Scientist: A tyrosine on one strand of the target sits at the centre of this site. The target is subunit F of the bacterial Na(+)-translocating NADH-quinone reductase: MQILTAQELHNLAMNIVGEKLTKMGYEFQAINSQLKRHPQFVLFKKGEPTIFVLVKATNNLQNPNEYDTIWMETFLNHAKKQNAKVWYAGVGIANAESVENPVFKDQPYYVAFDDFLKLL

The first template is this 63-residue minibinder: MIRKYNVLLVAPESVLPKDEKLPKKAHLRRAKKEDKISESAKKRFYYEKIEENKFYLVLEVED

Predicted complex (target, then binder):
Amino acid sequence: MQILTAQELHNLAMNIVGEKLTKMGYEFQAINSQLKRHPQFVLFKKGEPTIFVLVKATNNLQNPNEYDTIWMETFLNHAKKQNAKVWYAGVGIANAESVENPVFKDQPYYVAFDDFLKLL
Amino acid sequence: MIRKYNVLLVAPESVLPKDEKLPKKAHLRRAKKEDKISESAKKRFYYEKIEENKFYLVLEVED
């Protein structure tokens, strides 16, 4: 059984969120899929302000949109200087048997995505 | 009134439970604290196929 790495879990979250954003009619000005590179998406749609989208994979299926408030405040200040909106997308991904198990490539897992938090 | 809660399950159909019992661990997204679900409420669990290897595990609550 192959464990999904942190980068692979992040990529899965990115794909889930990216598909949603495409269906909402946004174009991607930038995509940063590497861990610790922010924002994960920079969105463009004519007539709308720039949107920075933050994506984080988590094993918290009940409340996937929990985030580090100290780090987030720093990011929001940066986005304000850019006249950009900020959306946060926590994506819960956890082994279907137990959240304490690794997520395996070929084993069942749950995904929880509760829509975006529009922070700015 | 019927309230629905769901979570996406990524798995082959062959590994799904054949009955409607709750998963062993309550890792499903649950009703928020303010939603209050009484023990006497009618509860139904089922899977809805979305596409190959993707299902919603659905909890319906009727009170």

How do they meet?

Colleague: All structures and binding outcomes here are computed, not measured. That tyrosine is Y110, and the binder's V7, L9, L28 and L57 gather around it. The binder's first strand pairs with the target's, through backbone hydrogen bonds from L8 to target V111 and from V10 to target Y109. A variant replaces the template only if it is predicted to bind better.

Scientist: In the model, do V7S, L8D and R29N together tighten or loosen the complex?

Colleague: They loosen it, leaving no reliable pose. V7 and L8 lay against target Y110 and V111, while R29, on the helix, only grazed target Q62. Making the strand polar probably costs hydrophobic contact, though the changes can't be separated.

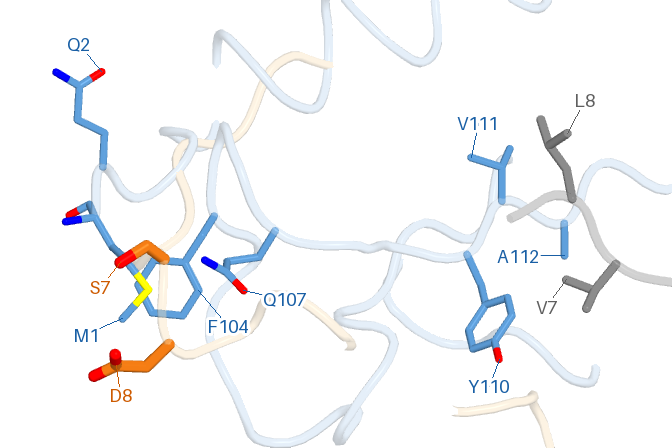
V7S and L8D near target Y110, V111 and A112, with old side chains gray, new ones orange and target residues blue. Only one of the repeated predictions is pictured each time, with dashes for its possible hydrogen bonds; some don't hold up in repeat predictions, and the text doesn't count them.

Scientist: Would V10S, A11G and R29D make it a weaker binder?

Colleague: Yes, it is predicted to be weaker, and its placement is uncertain. V10 rested on target Y109, and A11, in the following loop, on target P108. Serine and glycine offer less nonpolar surface, which may contribute.

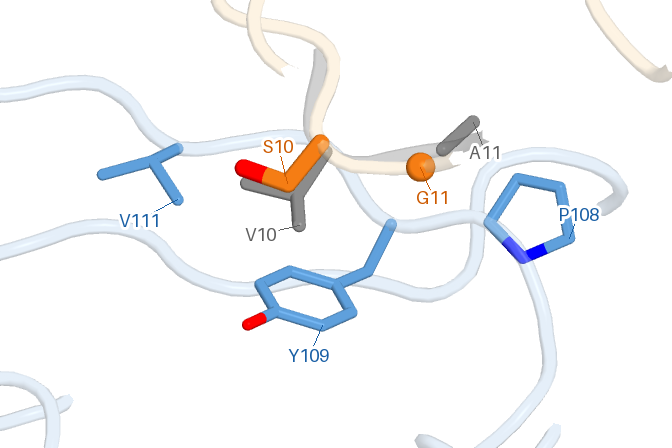
V10S and A11G beside target P108, Y109 and V111.

Scientist: True or false: with K33R, predicted binding falls below the template's.

Colleague: False; it is about the same. On the helix, K33 had no stable partner, and arginine only brushes target Q62 and N63. The change keeps the positive charge, adds little contact and isn't carried forward.

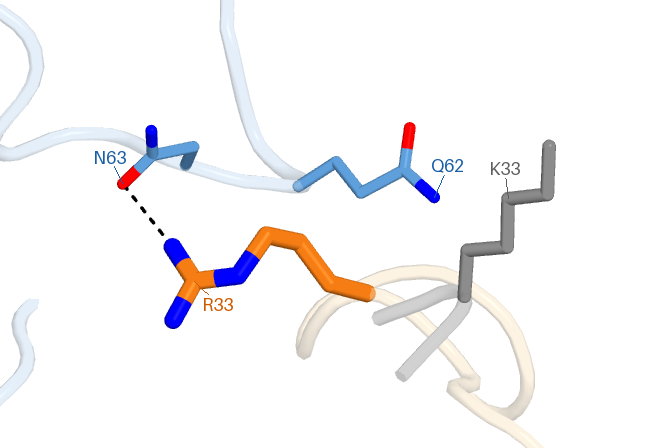
K33R beside target Q62 and N63.

Scientist: Do L8F, V10T and L57F tighten or loosen the modelled complex?

Colleague: They loosen it, and no clear arrangement emerges. The original residues covered target V111, Y109 and Y110 respectively, with L57 reaching from the third strand. Either the bulky rings or threonine's hydroxyl could disturb that fit.

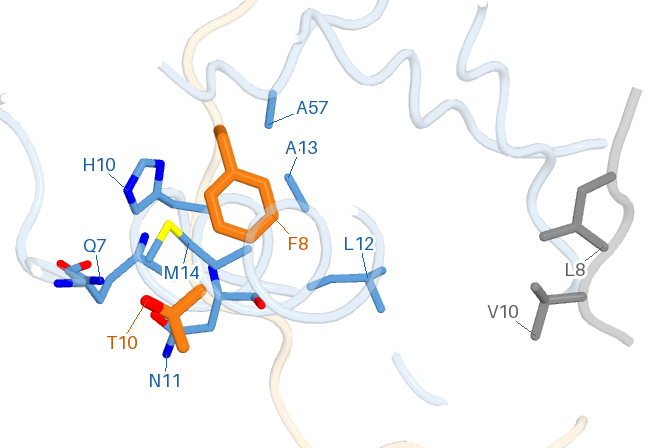
L8F and V10T overlaid on the template's pose, with target residues including H10, N11 and M14.

Scientist: Does L9T make it a weaker binder?

Colleague: Yes, weaker in the prediction, with no dependable pose. L9 leaned on target Y110. Threonine suits a strand, but it is shorter and more polar, so it probably covers the ring less well.

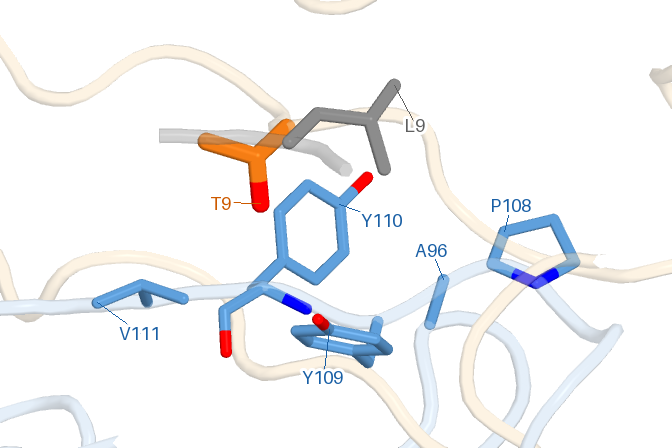
L9T near target Y109, Y110 and V111.

Scientist: True or false: with L8Y, the binder is expected to bind less well.

Colleague: True. L8 both hydrogen-bonded to target V111 and nestled against it, whereas this variant can't be placed with confidence. Tyrosine has the same backbone groups, so its larger side chain is the likely difficulty.

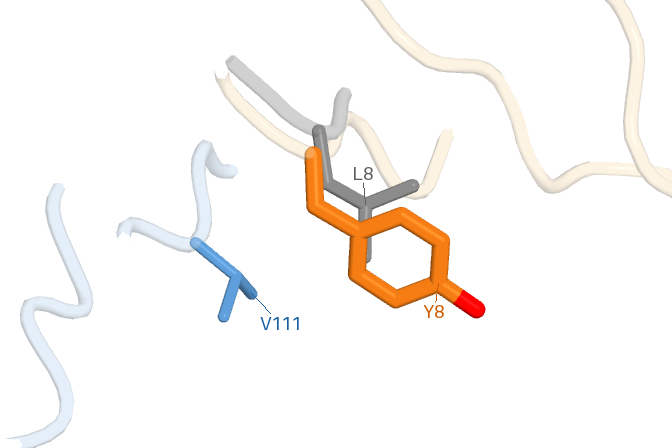
L8Y beside target V111.

Scientist: Is the modelled complex tighter or looser with V10I, A11W and H27Y?

Colleague: Looser, with its geometry unresolved. V10 and A11 met target Y109 and P108, while H27, on the helix, touched target S98 and hydrogen-bonded to the backbone of V99. Every replacement is larger, so crowding is plausible.

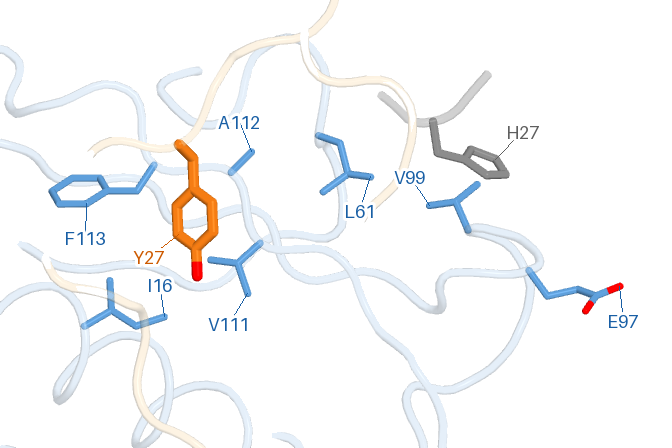
H27Y on the template's pose, with target residues including E97 and V99.

Scientist: Would A11V by itself weaken binding?

Colleague: Yes, according to the model, which finds no convincing pose. Alanine's methyl group sat against target P108. Valine branches close to the backbone and may not fit that space.

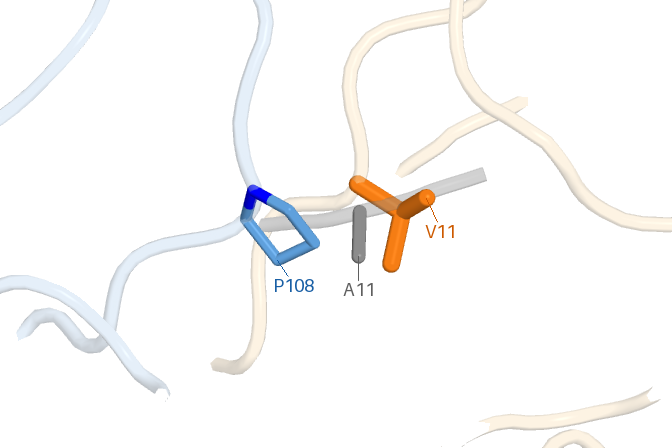
A11V beside target P108.

Scientist: True or false: with L8Y, A11Q and L57F, the binder no longer matches the template.

Colleague: True, predicted binding is poorer and the docking uncertain. These changes enlarge the side chains that met target V111, P108 and Y110. L8Y was unfavorable alone and could be enough to explain it.

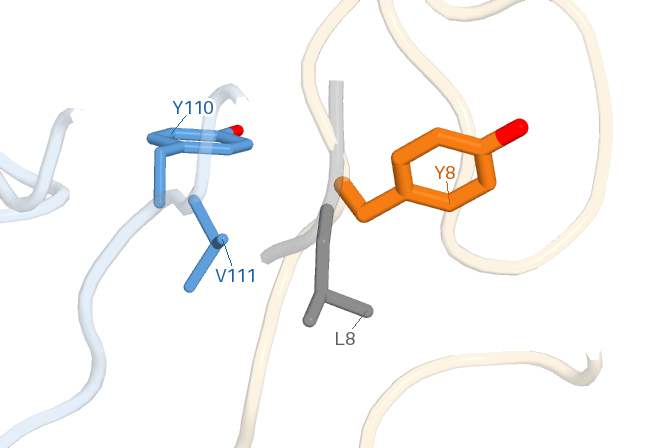
L8Y near target Y110 and V111.

Scientist: Do L9F, A11R and R29K tighten or loosen the predicted complex?

Colleague: They loosen it, and the binder has no settled position. Phenylalanine might fit target Y110 less well than leucine, and arginine puts a long, charged chain by target P108. R29K is conservative, but no change is isolated here.

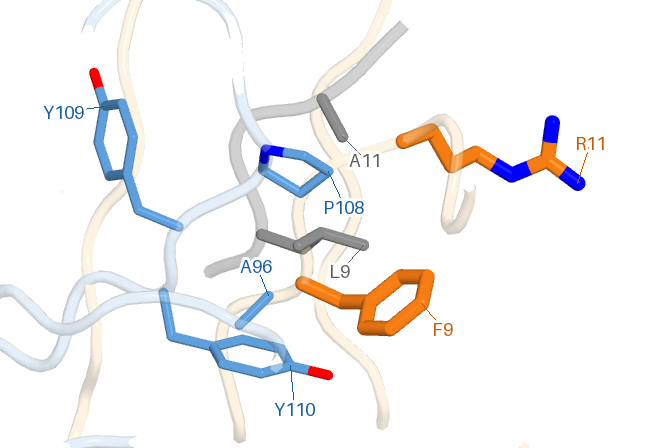
L9F and A11R near target P108, Y109 and Y110.

Scientist: Does L8F alone make a weaker binder?

Colleague: Yes, a weaker one is predicted, without a trustworthy pose. Phenylalanine lacks tyrosine's hydroxyl and still loses ground, suggesting that the ring itself fits poorly where leucine met target V111.

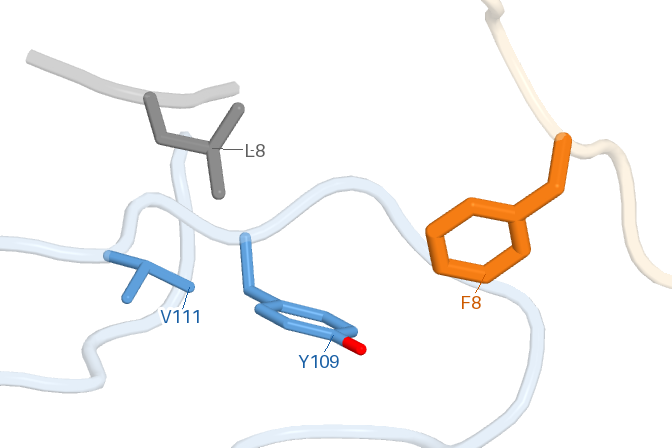
L8F beside target Y109 and V111.

Scientist: True or false: with R30H, modelled binding drops.

Colleague: False; it stays about level. On the helix, R30 only skimmed target Q62, and histidine finds no lasting partner. The binder's R29 gains contact with target L61 and a hydrogen bond to its backbone, without evident net benefit. The template keeps R30.

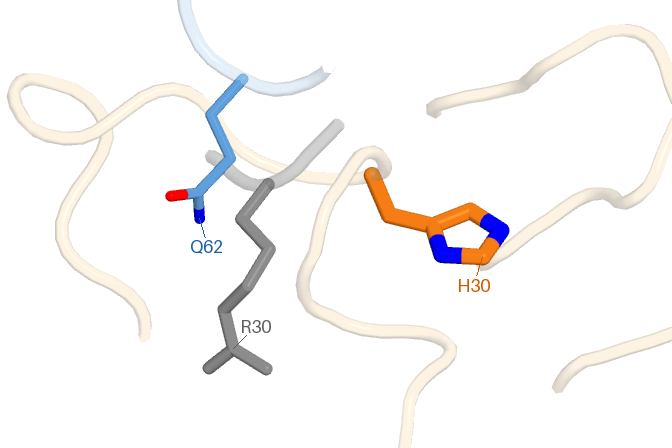
R30H beside target Q62.

Scientist: With L8F, K24Q and R30S, is the computed complex tighter or looser?

Colleague: Looser, with the binder's position in doubt. The helix residues K24 and R30 made only glancing contact with target E97 and Q62. L8F, facing target V111, is the likeliest cause, given its result alone.

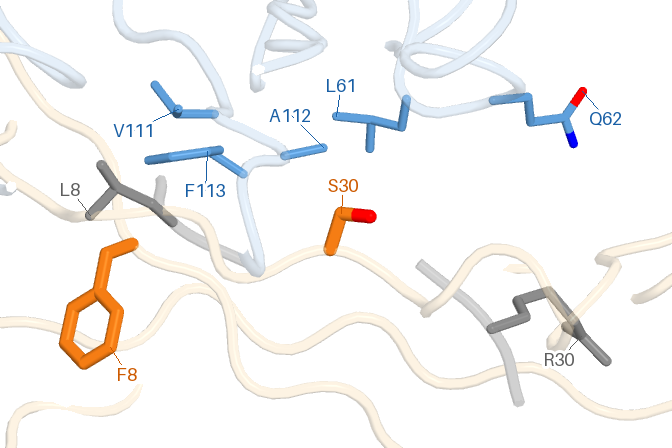
L8F and R30S with target residues including Q62 and V111.

Scientist: Would V7L make it a weaker binder?

Colleague: Not weaker; it is predicted to be far stronger. Valine touched target Y110, while leucine, a carbon longer, reaches A112 as well. The pose shifts, bringing binder P17, L22 and P23 against target A96, V99 and Y110 respectively. The extra reach seems to seat the whole binder better. This variant becomes the template.

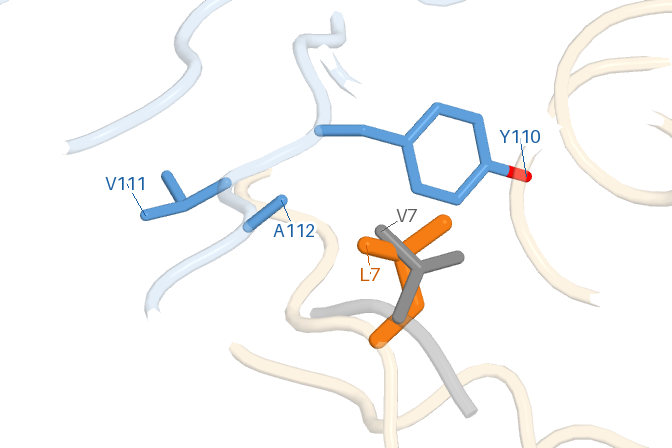
V7L beside target Y110, V111 and A112.

Scientist: True or false: with L8K, it binds less well than this new template.

Colleague: True, far less well in the model, and no reliable pose remains. Lysine brings a charge to where leucine covered nonpolar target V111. Burying that charge would be costly and could disrupt the strand pairing.

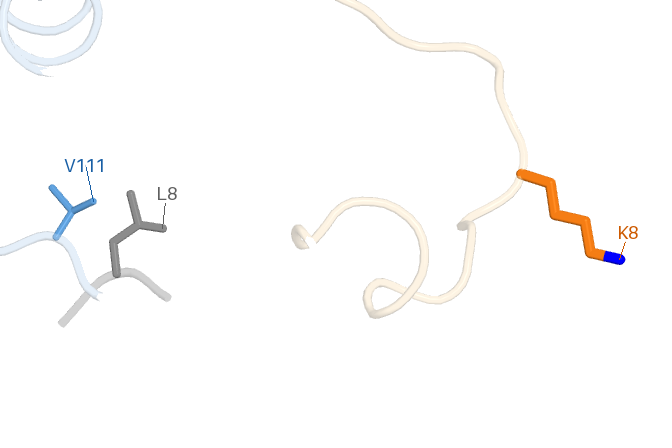
L8K beside target V111.

Scientist: Do V15Q, R29E and K33R tighten or loosen the modelled complex?

Colleague: They tighten it. In the loop, Q15 rests on target P108, which valine hardly reached. E29 keeps arginine's contact with target Q62. K33 hydrogen-bonded to target N63; R33 lies against it, bonds to the backbone of Q62 and forms a salt bridge with D114. Binder R30 also meets D114, while P17 leaves target A96.

K33R alone made little difference earlier, so it may depend on the shifted pose, or the other changes may supply the gain. All three enter the template.

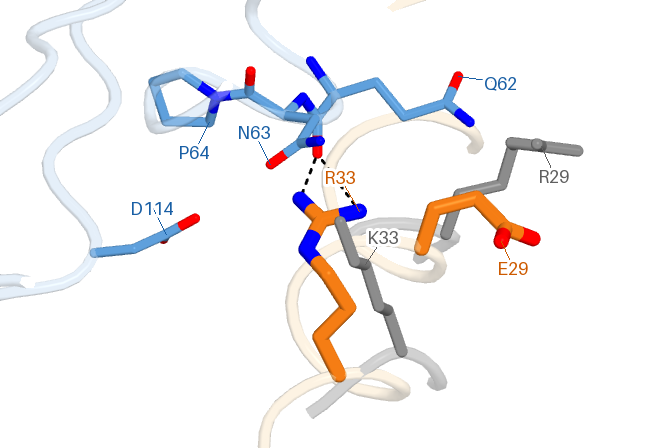
K33R and R29E near target Q62, N63 and D114.

Scientist: Does L7F make it a weaker binder?

Colleague: Yes, far weaker by prediction. Leucine spanned target Y110 and A112, but phenylalanine keeps only A112, and binder E29 loses target Q62. The rigid ring apparently can't follow the surface as leucine does, so L7 stays.

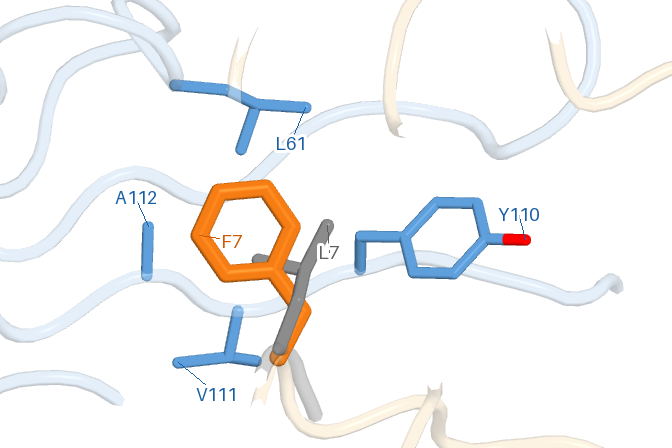
L7F near target L61, Y110 and A112.

Scientist: True or false: with L57I, predicted binding falls short of the template's.

Colleague: True. Both isomers touch target Y110, but binder Y47 loses its hydrogen bond to that tyrosine. Binder L22 gains contact with target L61 and Y110, and K25 with target Q62. Moving the branch may rearrange the surroundings of Y110 unfavorably, though the contacts don't settle it. L57 stays.

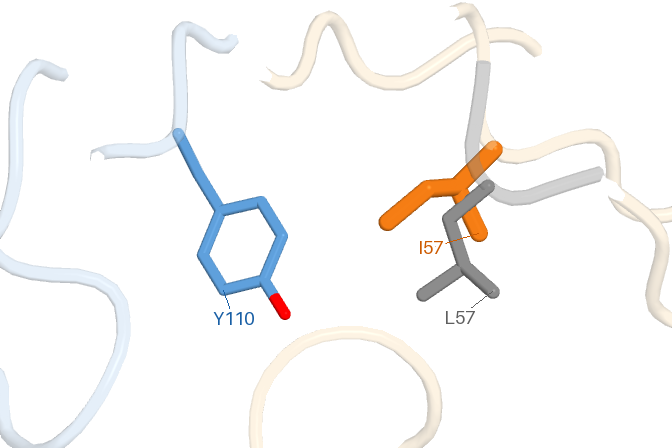
L57I beside target Y110.

Scientist: In the model, does E34Y tighten or loosen the complex?

Colleague: It tightens it. E34, on the helix, scarcely met target D114, and both are negatively charged. Tyrosine lies against D114 and hydrogen-bonds to it, probably relieving repulsion too. Binder R33 trades its bonds to target D114 and Q62 for a hydrogen bond to N63. Binder K21 gains a salt bridge with target E97, while A26 loses target L61. The change is kept.

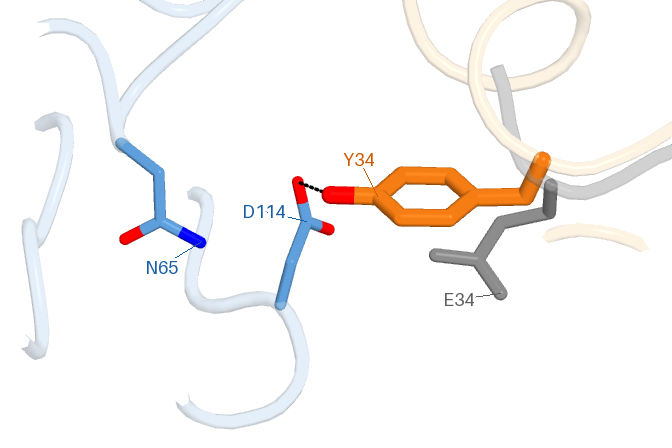
E34Y beside target N65 and D114.

Scientist: Which design ranks best overall?

Colleague: The one carrying V7L, V15Q, R29E, K33R and E34Y. It has a confidently modelled interface and is predicted to bind far better than the start: MIRKYNLLLVAPESQLPKDEKLPKKAHLERAKRYDKISESAKKRFYYEKIEENKFYLVLEVED

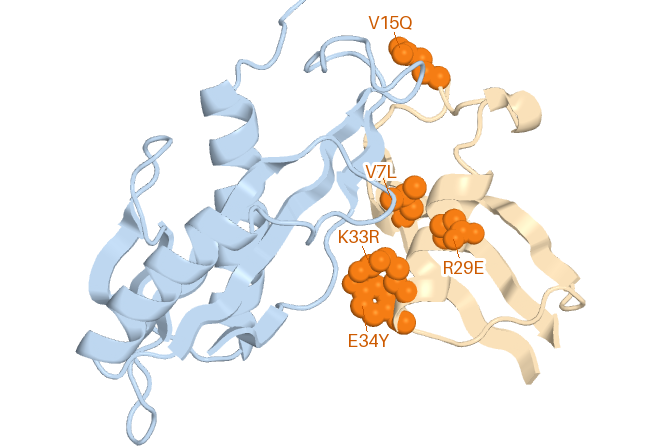
The final complex, with the target pale blue, the binder pale orange and side chains that differ from the start as orange spheres.

Scientist: So what does this target want from a binder?

Colleague: The predictions favor a strand that pairs with target Y109 and V111 through binder V10 and L8, with leucines at 7, 9 and 57 around target Y110. Leucine at 7 gives the largest gain, apparently by spanning Y110 and A112. Beside target P108, they favor a small alanine at 11.

Around that core, they favor complementary polar side chains, most clearly tyrosine at 34 against target D114. The best design also sets K21 against target E97, R30 against D114, R33 against N63 and Q15 against P108, though their separate benefits are unproven.

They disfavor aromatic rings at 7 or 8, charge at 8, and beta-branched replacements at 9, 11 or 57. At this site, a side chain's shape appears to matter as much as its hydrophobicity.